The target is the barstar (barnase inhibitor) domain-containing protein of Gandjariella thermophila.

Target sequence: MPSPPLLHARSVPYLVDEVNLAELRRYLDEARANVVEVDMAGATSVSDVIGAVRQALPFPEWCGLSWDSVEDAFEEIREAWRFPLVLILRGLPDLLRDRTHLGLETVIRFNSLEESFSLAGDQFVVVYAGTAWS

Starting nanobody, numbered sequentially along the chain: EVQLQASGGGFVQPGGSLRLSCAASGSTFSLGDVGWFRQAPGKEREFVSAILEMLGNKSYYADSVKGRFTISRDNSKNTVYLQMNSLRAEDTATYYCAPPDYLFNLHDDDYWGQGTQVTVSS

Folding the sequences together gives this model.
């Protein structure tokens, strides 16, 4: 079965200006991808970031609000999520500007998570939507 | 496998400048994302700056160095630089360059190789 033409595994994140989100959503719908949007604006900690994702995607009840716990939960997360999955994250530019350590950790950790799904054969893609990517 | 090597440290007076270099040892592969970190005697390692190829070579800085330090990449030399201006005594530290995910292991001495010493003193 051919891959959707939509998004391919790559070593760099997808960065999208918010004015282009409507076009992106239409494209993802044609590819029949599951789309989840999470707003990280205002996050002050790793717990806030993971908590925001957890409100939109299922995690095991035992999974804590840390990246170590997410890593430990990876196989159960794989069973619970529906692929192809696109996670649209909003707010990374604000985190990188206002809480640089948290912003760096967030993008690095999601990139690592994307790679883990790719190695497992799941089509999971993260897209960072923002108003100031340039 | 790929090891990043920091160099260019030295002795400088307050207000002076110094440029550190980060290069890959034993490899021709591109450096990718690079972070600078430092550890002063008796203190925890801390983040200094990063240049993220994955975000289009955008640069980020700890508050303590913003406006004084500049990170840059020279692709022709496969090298990342940290230009340190307006140096202060509190910038005295061993400086390391490493992939930015070393941010998760600031307290684990086994992760960190040798660094380059910067000493700012009158």
């Amino acid at each position: 079965m051919p891959s959707p033409p939509l998004l391919h595994a790559r070593s760099v994140p997808y960065l999208v200006d918010e004015v282009n989100l409507a076009e992106l959503r239409r494209y993802l719908d044609e590819a029949r991808a599951n789309v989840v949007e999470v707003d990280m604006a205002g996050a002050t900690s790793v717990s806030d970031v993971i908590g925001a994702v957890r409100q939109a995607l299922p995690f095991p009840e035992w999974c804590g609000l840390s990246w170590d716990s997410v890593e430990d939960a990876f196989e159960e997360i794989r069973e619970a999520w529906r692929f192809p999955l696109v996670l649209i994250l909003r707010g990374l530019p604000d985190l990188l500007r206002d809480r640089t350590h948290l912003g760096l950790e967030t993008v690095i950790r999601f990139n690592s998570l994307e790679e883990s799904f790719s190695l497992a054969g799941d089509q999971f893609v993260v897209v960072y939507a923002g108003t100031a990517w340039s | 496998e790929v090891q990043l090597q920091a160099s260019g440290g030295g002795f400088v007076q307050p207000g002076g400048s110094l440029r550190l270099s980060c290069a890959a040892s034993g490899s021709t592969f591109s450096l990718g994302d690079v972070g600078w970190f430092r550890q002063a005697p008796g203190k925890e390692r801390e983040f200094v700056s990063a240049i993220l190829e994955m975000l289009g070579n955008k640069s980020y800085y700890a508050d303590s160095v913003k406006g004084r330090f500049t990170i840059s990449r020279d692709n022709s030399k496969n090298t990342v630089y940290l230009q340190m201006n307006s140096l202060r005594a509190e910038d005295t530290a061993t400086y390391y360059c490493a992939p930015p995910d070393y941010l998760f292991n600031l307290h684990d001495d086994d992760y960190w190789g040798q660094g380059t010493q910067v000493t700012v003193s009158s």

All structures and binding outcomes described here are computed predictions, not measurements.

Trial 1 introduces Met54→Phe + Pro100→Leu. Once these edits are made, the predicted interaction is weaker than in the reference (the best design so far, here the starting nanobody). In CDR2, Phe54 keeps methionine's contacts with target Pro13 and Val107 but trades Asn111 for Leu15. In CDR3, Leu100 packs against target Leu104 and Ile108, where proline only grazed Ile108, while binder Phe104 shifts from target Arg109 toward His101 and Leu104. The added hydrophobic contact brings no net benefit, and neither edit is kept.

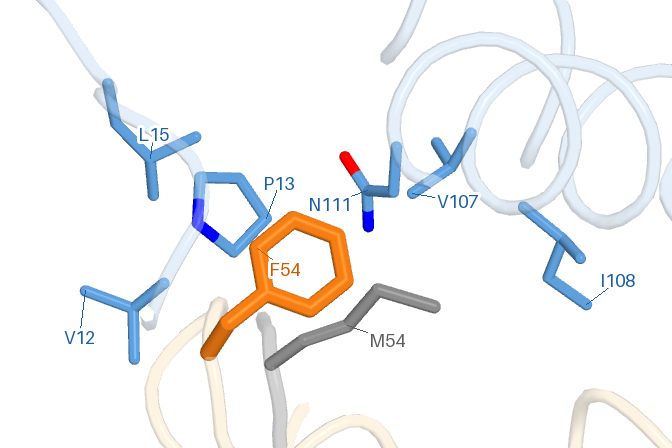
Met54→Phe near target Pro13, Leu15, Val107 and Asn111, with the old side chain in gray, the new one in orange and target residues in blue. The close-ups each come from a single predicted structure, whose polar contacts are dashed; a bond that most other predictions lack is treated as absent in the text.

Trial 2 tests Leu55→Asp in CDR2. As a result, much of the predicted affinity is lost. Binder Leu55 rests on Leu15, in a strand of the target, whereas the aspartate variant has no reliable binding pose. A carboxylate is probably costly to strip of water against this nonpolar surface. Leucine stays.

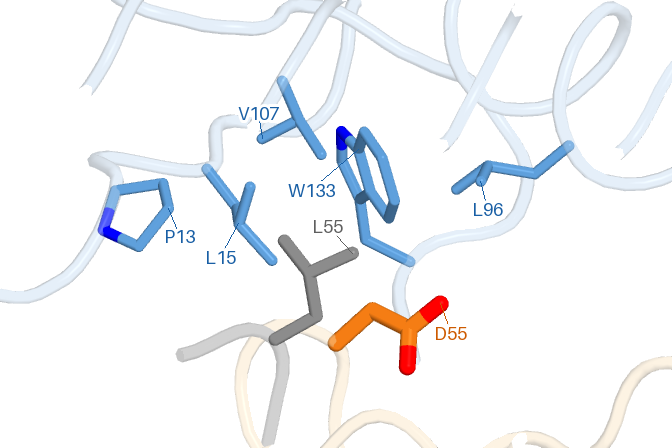
Leu55→Asp beside target Leu15, Leu96, Val107 and Trp133.

After Leu103→Val + Phe104→Tyr in trial 3, the binder is predicted to bind more loosely. Both CDR3 positions keep their partners on a target helix: His101 for residue 103, and Glu105, Ile108 and Arg109 for residue 104. The contacts therefore do not explain the decline, although valine's shorter reach or tyrosine's added hydroxyl could contribute. The pair is dropped.

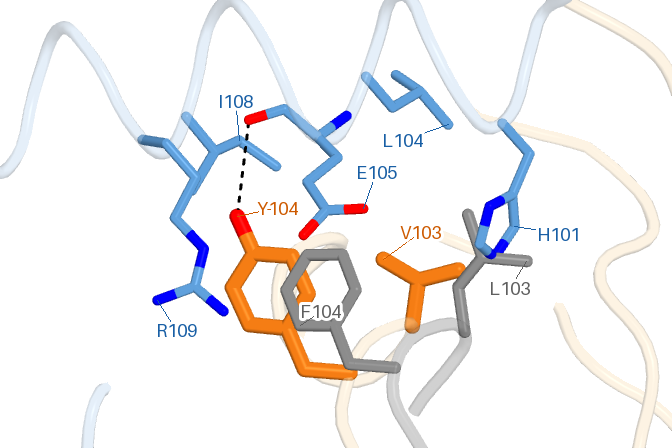
Leu103→Val + Phe104→Tyr with target His101, Glu105, Ile108 and Arg109.

On the prediction for trial 4, Leu52→Lys would make binding much weaker. Binder Leu52, in CDR2, lies against target Leu104, and with lysine the complex cannot be modelled with confidence. The edit plausibly brings an uncompensated charge into a hydrophobic contact, and it is discarded.

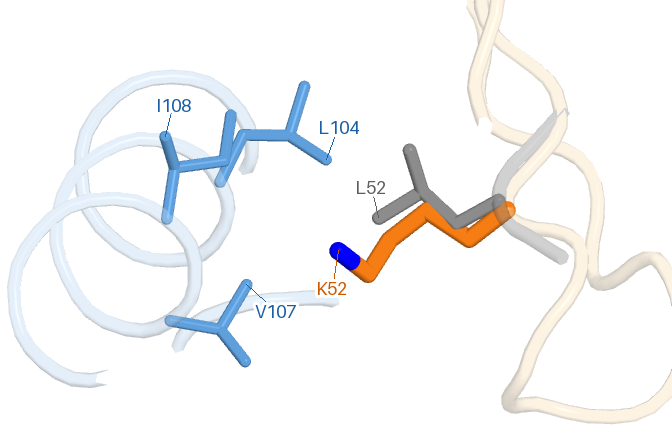
Leu52→Lys, overlaid on the earlier design's pose, near target Leu104, Val107 and Ile108.

In trial 5, the modelled interface for Leu52→Phe + Phe104→Trp is far worse than that of the reference. Both edits enlarge hydrophobic binder residues that already meet the helix, one at target Leu104 and the other at Glu105, Ile108 and Arg109. No dependable pose emerges. Crowding at either site is a possible cause, and the reference stands.

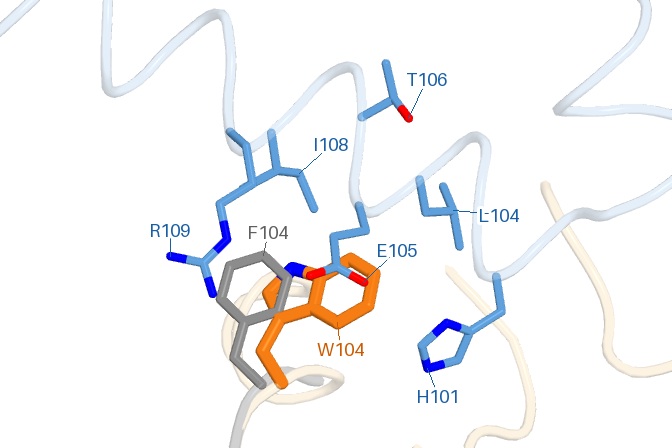
Phe104→Trp, superimposed on the earlier design's pose, with target Glu105, Ile108 and Arg109.

The Leu103→Tyr + Phe104→Asn variant of trial 6 is expected to lose much of its affinity. It puts a bulky ring where leucine meets target His101, and a small polar amide where phenylalanine covers target Ile108 and its neighbors. Either change could disrupt CDR3 packing, but the pose is too uncertain to tell. Neither is retained.

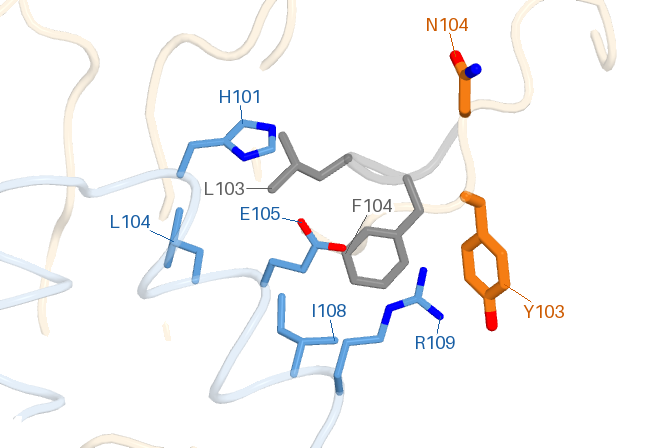
Leu103→Tyr + Phe104→Asn, placed on the earlier design's pose, near target His101, Glu105, Ile108 and Arg109.

Once Pro100→Trp + Phe104→Glu is introduced in trial 7, the computed interaction is undermined. Tryptophan needs far more room than the proline that brushes target Ile108. Glutamate could in principle pair with target Arg109, but it also replaces a nonpolar contact and brings negative charge near target Glu105. With no trustworthy pose these remain conjectures, and both edits are set aside.

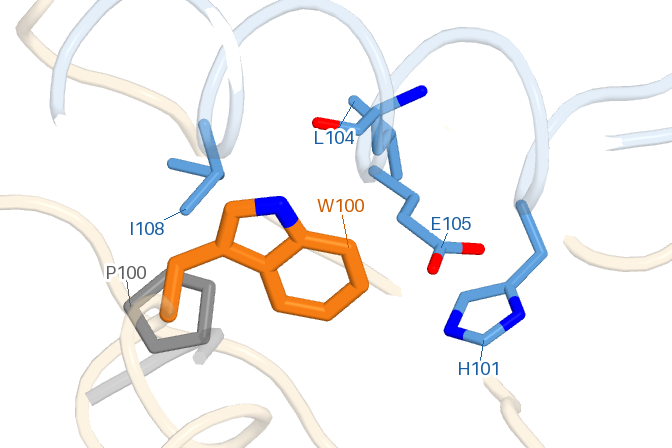
Pro100→Trp near target His101, Leu104, Glu105 and Ile108.

As a result of Leu55→Ile + Leu103→Ile in trial 8, predicted affinity falls sharply. The original leucines touch target Leu15 and His101, respectively, and the variant has no well-defined pose. Isoleucine matches leucine in size and hydrophobicity but branches closer to the backbone, which suggests that shape matters at one or both sites. The leucines remain.

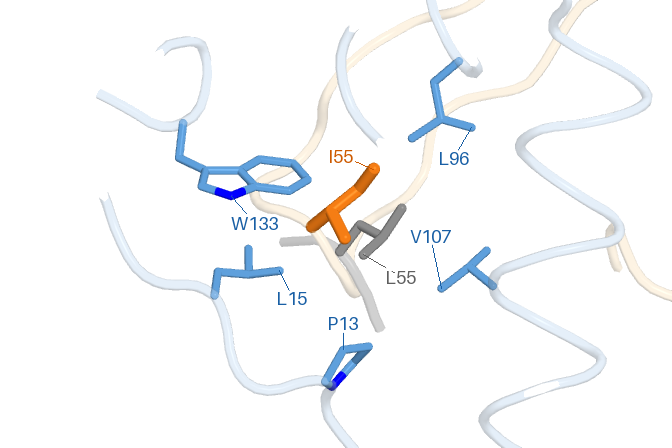
Leu55→Ile among target Pro13, Leu15, Val107 and Trp133.

After Met54→Leu + Leu103→His in trial 9, the binder is expected to bind far more loosely. Leucine is shorter and less flexible than the methionine spanning target Pro13, Val107 and Asn111, and histidine places a polar ring opposite target His101. The variant cannot be placed reliably, so the two effects stay unresolved and the pair is rejected.

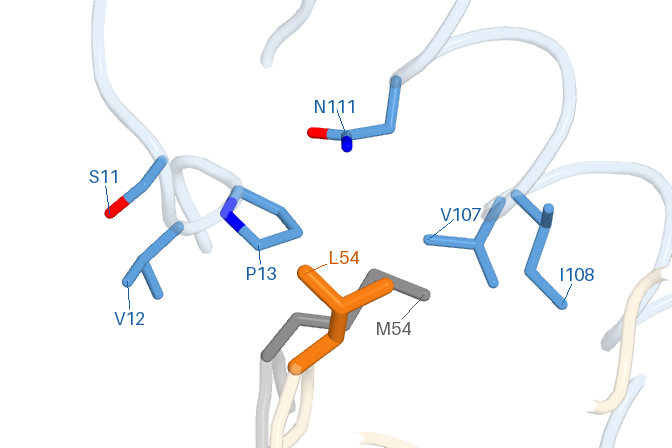
Met54→Leu beside target Pro13, Val107 and Asn111.

On the prediction for trial 10, Leu55→Val + Leu103→Glu would make binding much weaker. Valine shortens the side chain that reaches target Leu15, while glutamate replaces the leucine on target His101 and could be repelled by nearby Glu105. The pose is again uncertain, leaving both explanations tentative. The reference is unchanged.

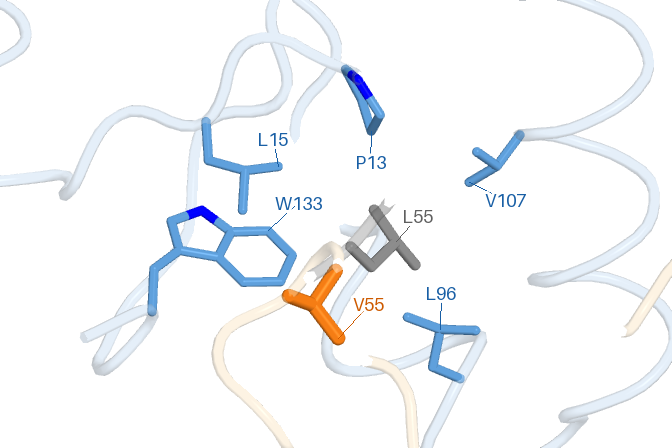
Leu55→Val near target Leu15, Leu96, Val107 and Trp133.

In trial 11, the modelled interface for Phe104→Leu is better than that of the reference. Leucine keeps phenylalanine's contacts with target Glu105, Ile108 and Arg109, and the adjacent binder Leu103 now also reaches Glu105. A smaller aliphatic side chain may fit more easily between Ile108 and the nonpolar stems of the two charged residues, letting the loop settle against the helix. This single-edit variant becomes the reference.

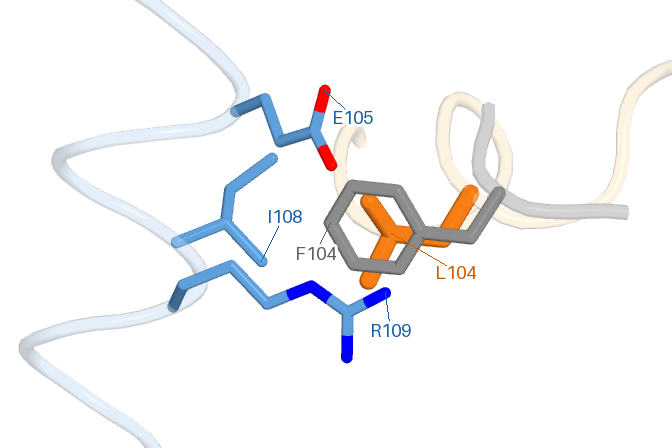
Phe104→Leu against target Glu105, Ile108 and Arg109.

The Met54→Arg + Asp101→Lys variant of trial 12 is predicted to suffer a large loss of affinity. Arg54 packs on target Pro13, as methionine does in the current reference, and Lys101 in CDR3 skims target Ile108 just as aspartate does. The contacts offer no explanation, though both edits add positive charge beside nonpolar target residues. Neither is carried forward.

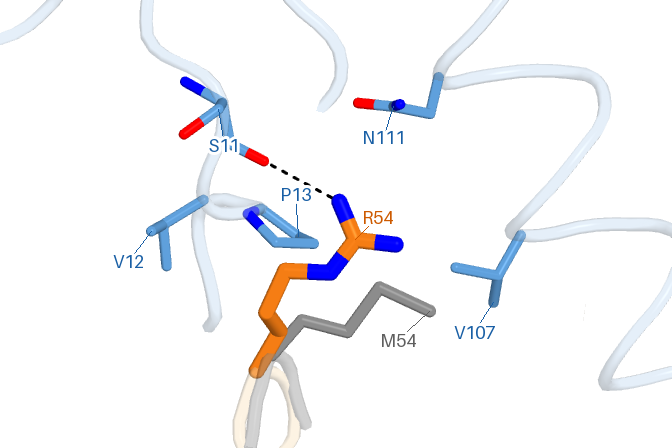
Met54→Arg near target Val12, Pro13, Val107 and Asn111.

Once Asp101→Phe + Leu106→Phe is made in trial 13, the predicted interaction is severely undermined. These CDR3 residues are peripheral, with Asp101 only lightly touching target Ile108 and Leu106 lightly touching target His101. Aromatic rings might be expected to extend such contacts, yet no credible pose results, perhaps because they alter the loop's shape. The edits are dropped.

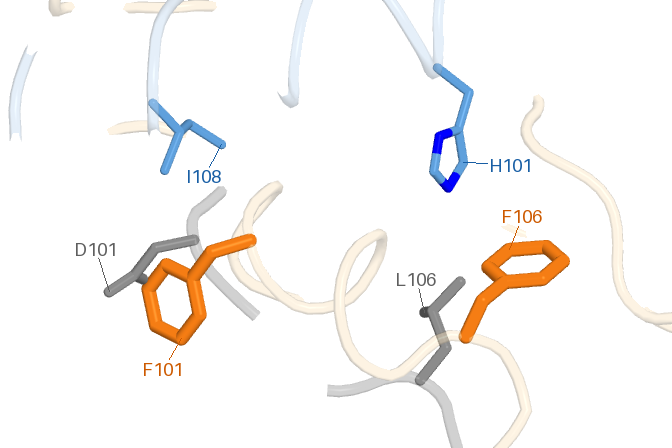
Asp101→Phe + Leu106→Phe with target His101 and Ile108.

As a result of Ser30→Arg in trial 14, predicted affinity is essentially neither gained nor lost. This CDR1 position makes no consistent target contact with either side chain, which probably explains why it tolerates a large charged residue. Binder Leu103 picks up a contact with target Ile108, without evident benefit. Serine is retained.

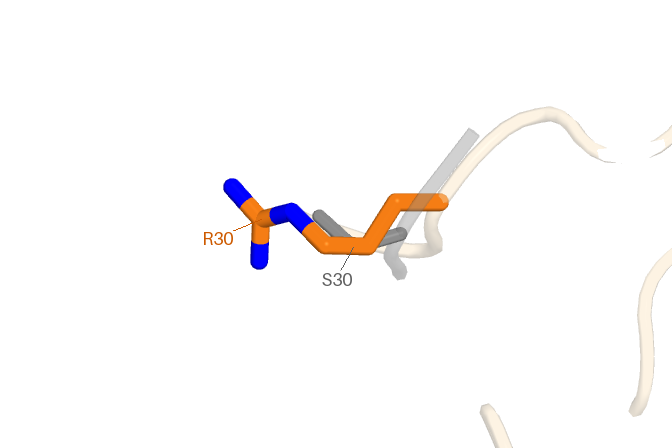
Ser30→Arg, with no target residue near enough to be drawn.

After Leu52→Pro + Leu55→Lys in trial 15, the binder is predicted to bind far more loosely. In the current reference, binder Leu52 only grazes target Leu104, but Leu55 nestles among target Leu15, Leu96, Val107 and Trp133. Lysine would bring charge into that hydrophobic cluster, and proline could distort the CDR2 backbone. The variant lacks a convincing pose and is discarded.

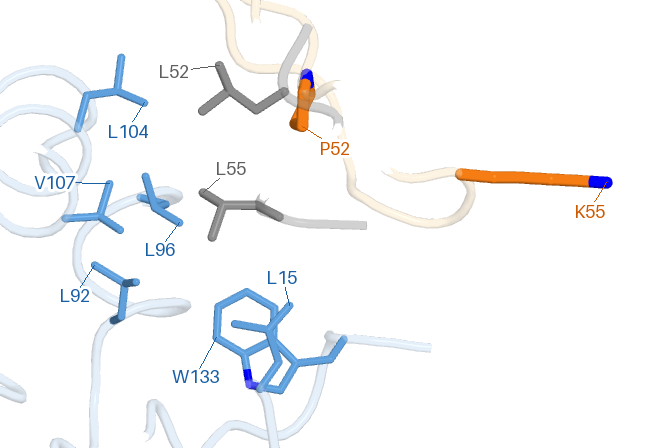
Leu52→Pro + Leu55→Lys, overlaid on the earlier design's pose, with target Leu15, Leu96, Leu104, Val107 and Trp133.

On the prediction for trial 16, Lys58→Asn + Tyr102→Ser would make binding stronger. Lys58 in CDR2 packs on target Trp133 and hydrogen-bonds to the backbone of Ala132 and Ser134, whereas asparagine only brushes Ala132 and Trp133. CDR3 residue 102 has no lasting target contact before or after, but its neighbor Leu103 gains one with target Ile108. That contact also appeared in trial 14 without benefit, so the contacts leave the improvement unexplained. Both edits enter the reference, with neither individually credited.

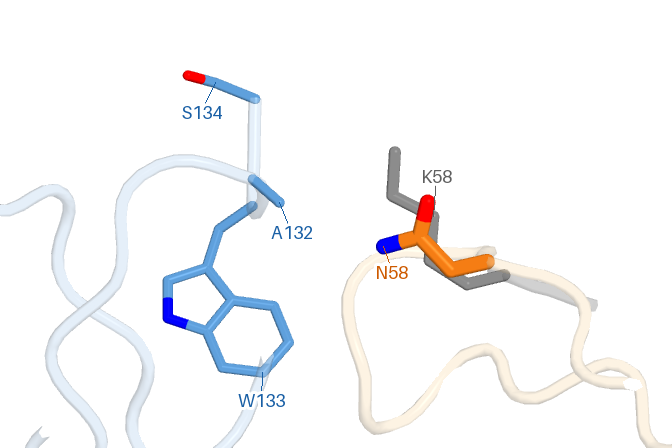
Lys58→Asn beside target Ala132, Trp133 and Ser134.

In trial 17, the modelled interface for Leu103→Tyr + Leu104→Met is far worse than that of the reference. Binder Leu103 now spans target His101, Leu104, Glu105 and Ile108, of which tyrosine keeps only His101 and Glu105. Met104 holds target Ile108 and Arg109 but loses Glu105, and a backbone hydrogen bond between binder Tyr61 and target Thr100 also disappears. The paired leucines appear to follow the helix surface more closely, and they are kept.

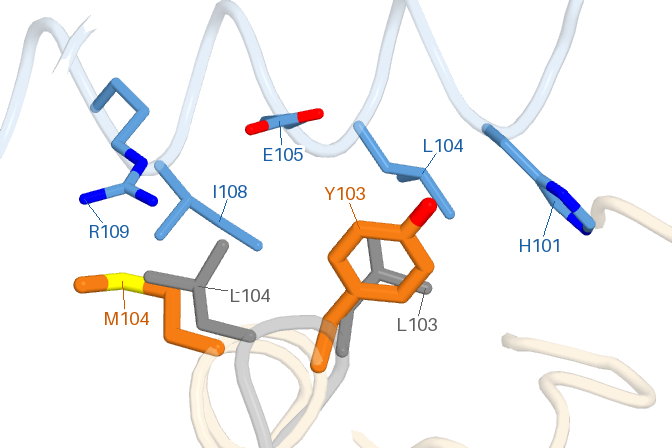
Leu103→Tyr + Leu104→Met along target His101, Leu104, Glu105, Ile108 and Arg109.

The Phe29→Tyr + Pro100→Ile variant of trial 18 is expected to gain affinity. CDR1 residue 29 has no steady target contact in either form, while Ile100 packs against target Ile108, which proline scarcely reached. Binder Met54 regains target Val107 and Asn58 forms a hydrogen bond to the backbone of target Trp133, although the bond between binder Tyr61 and target Thr100 is lost. Better coverage of Ile108 is a plausible contributor, but the edit is not tested alone, and Leu100 also reached Ile108 in the weaker pair of trial 1. Both edits are adopted.

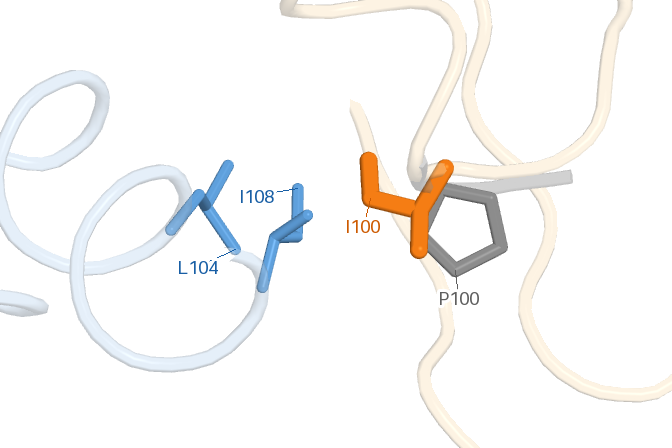
Pro100→Ile near target Leu104 and Ile108.

The best design overall is that of trial 18, carrying Phe29→Tyr + Lys58→Asn + Pro100→Ile + Tyr102→Ser + Phe104→Leu. Its interface is modelled with confidence, and it is predicted to bind far better than the starting nanobody.

Final sequence: EVQLQASGGGFVQPGGSLRLSCAASGSTYSLGDVGWFRQAPGKEREFVSAILEMLGNNSYYADSVKGRFTISRDNSKNTVYLQMNSLRAEDTATYYCAPIDSLLNLHDDDYWGQGTQVTVSS

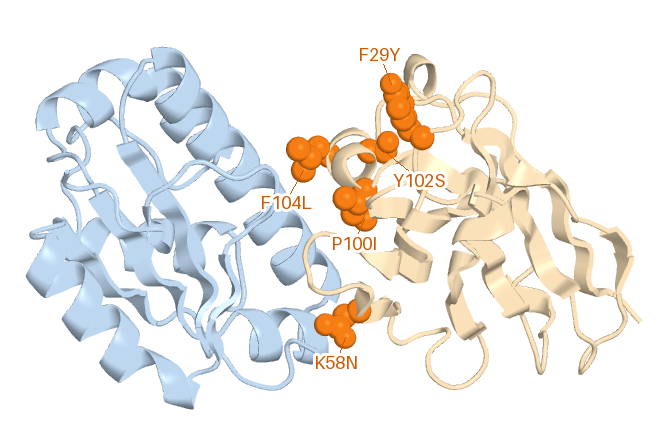
The whole final complex, with the target in pale blue, the binder in pale orange and side chains that differ from the start as orange spheres.

The predictions favor a binder that covers the target's helical surface from His101 to Arg109 with medium-sized aliphatic side chains. In CDR3, binder Ile100, Leu103 and Leu104 converge on target Ile108, with Leu103 also covering target His101, Leu104 and Glu105, and binder Leu104 covering Glu105 and Arg109. The preference for leucine over phenylalanine at position 104 is the only gain traced to a single edit.

In CDR2, the predictions favor methionine at 54, against target Pro13 and Val107, and leucine at 55, against Val107. Leucine is also preferred at 52, despite its slight contact. The framework, which no trial alters, adds Phe47 on target Thr100 and Leu104, and Tyr60 on target Leu96. Polar residues serve at the edges, where binder Asn58 and Lys66 hydrogen-bond to the backbone of target Trp133 and Arg97, respectively.

The clearest changes to avoid are lysine at binder position 52 and aspartate at 55, each sufficient for a large predicted loss. Every variant replacing Met54 or Leu103, or putting a larger ring or a polar residue at 104, also fares worse, although always alongside a second edit. Even replacing Leu55 and Leu103 together with isoleucine is disfavored, so the predictions call for a close match in shape as well as hydrophobicity.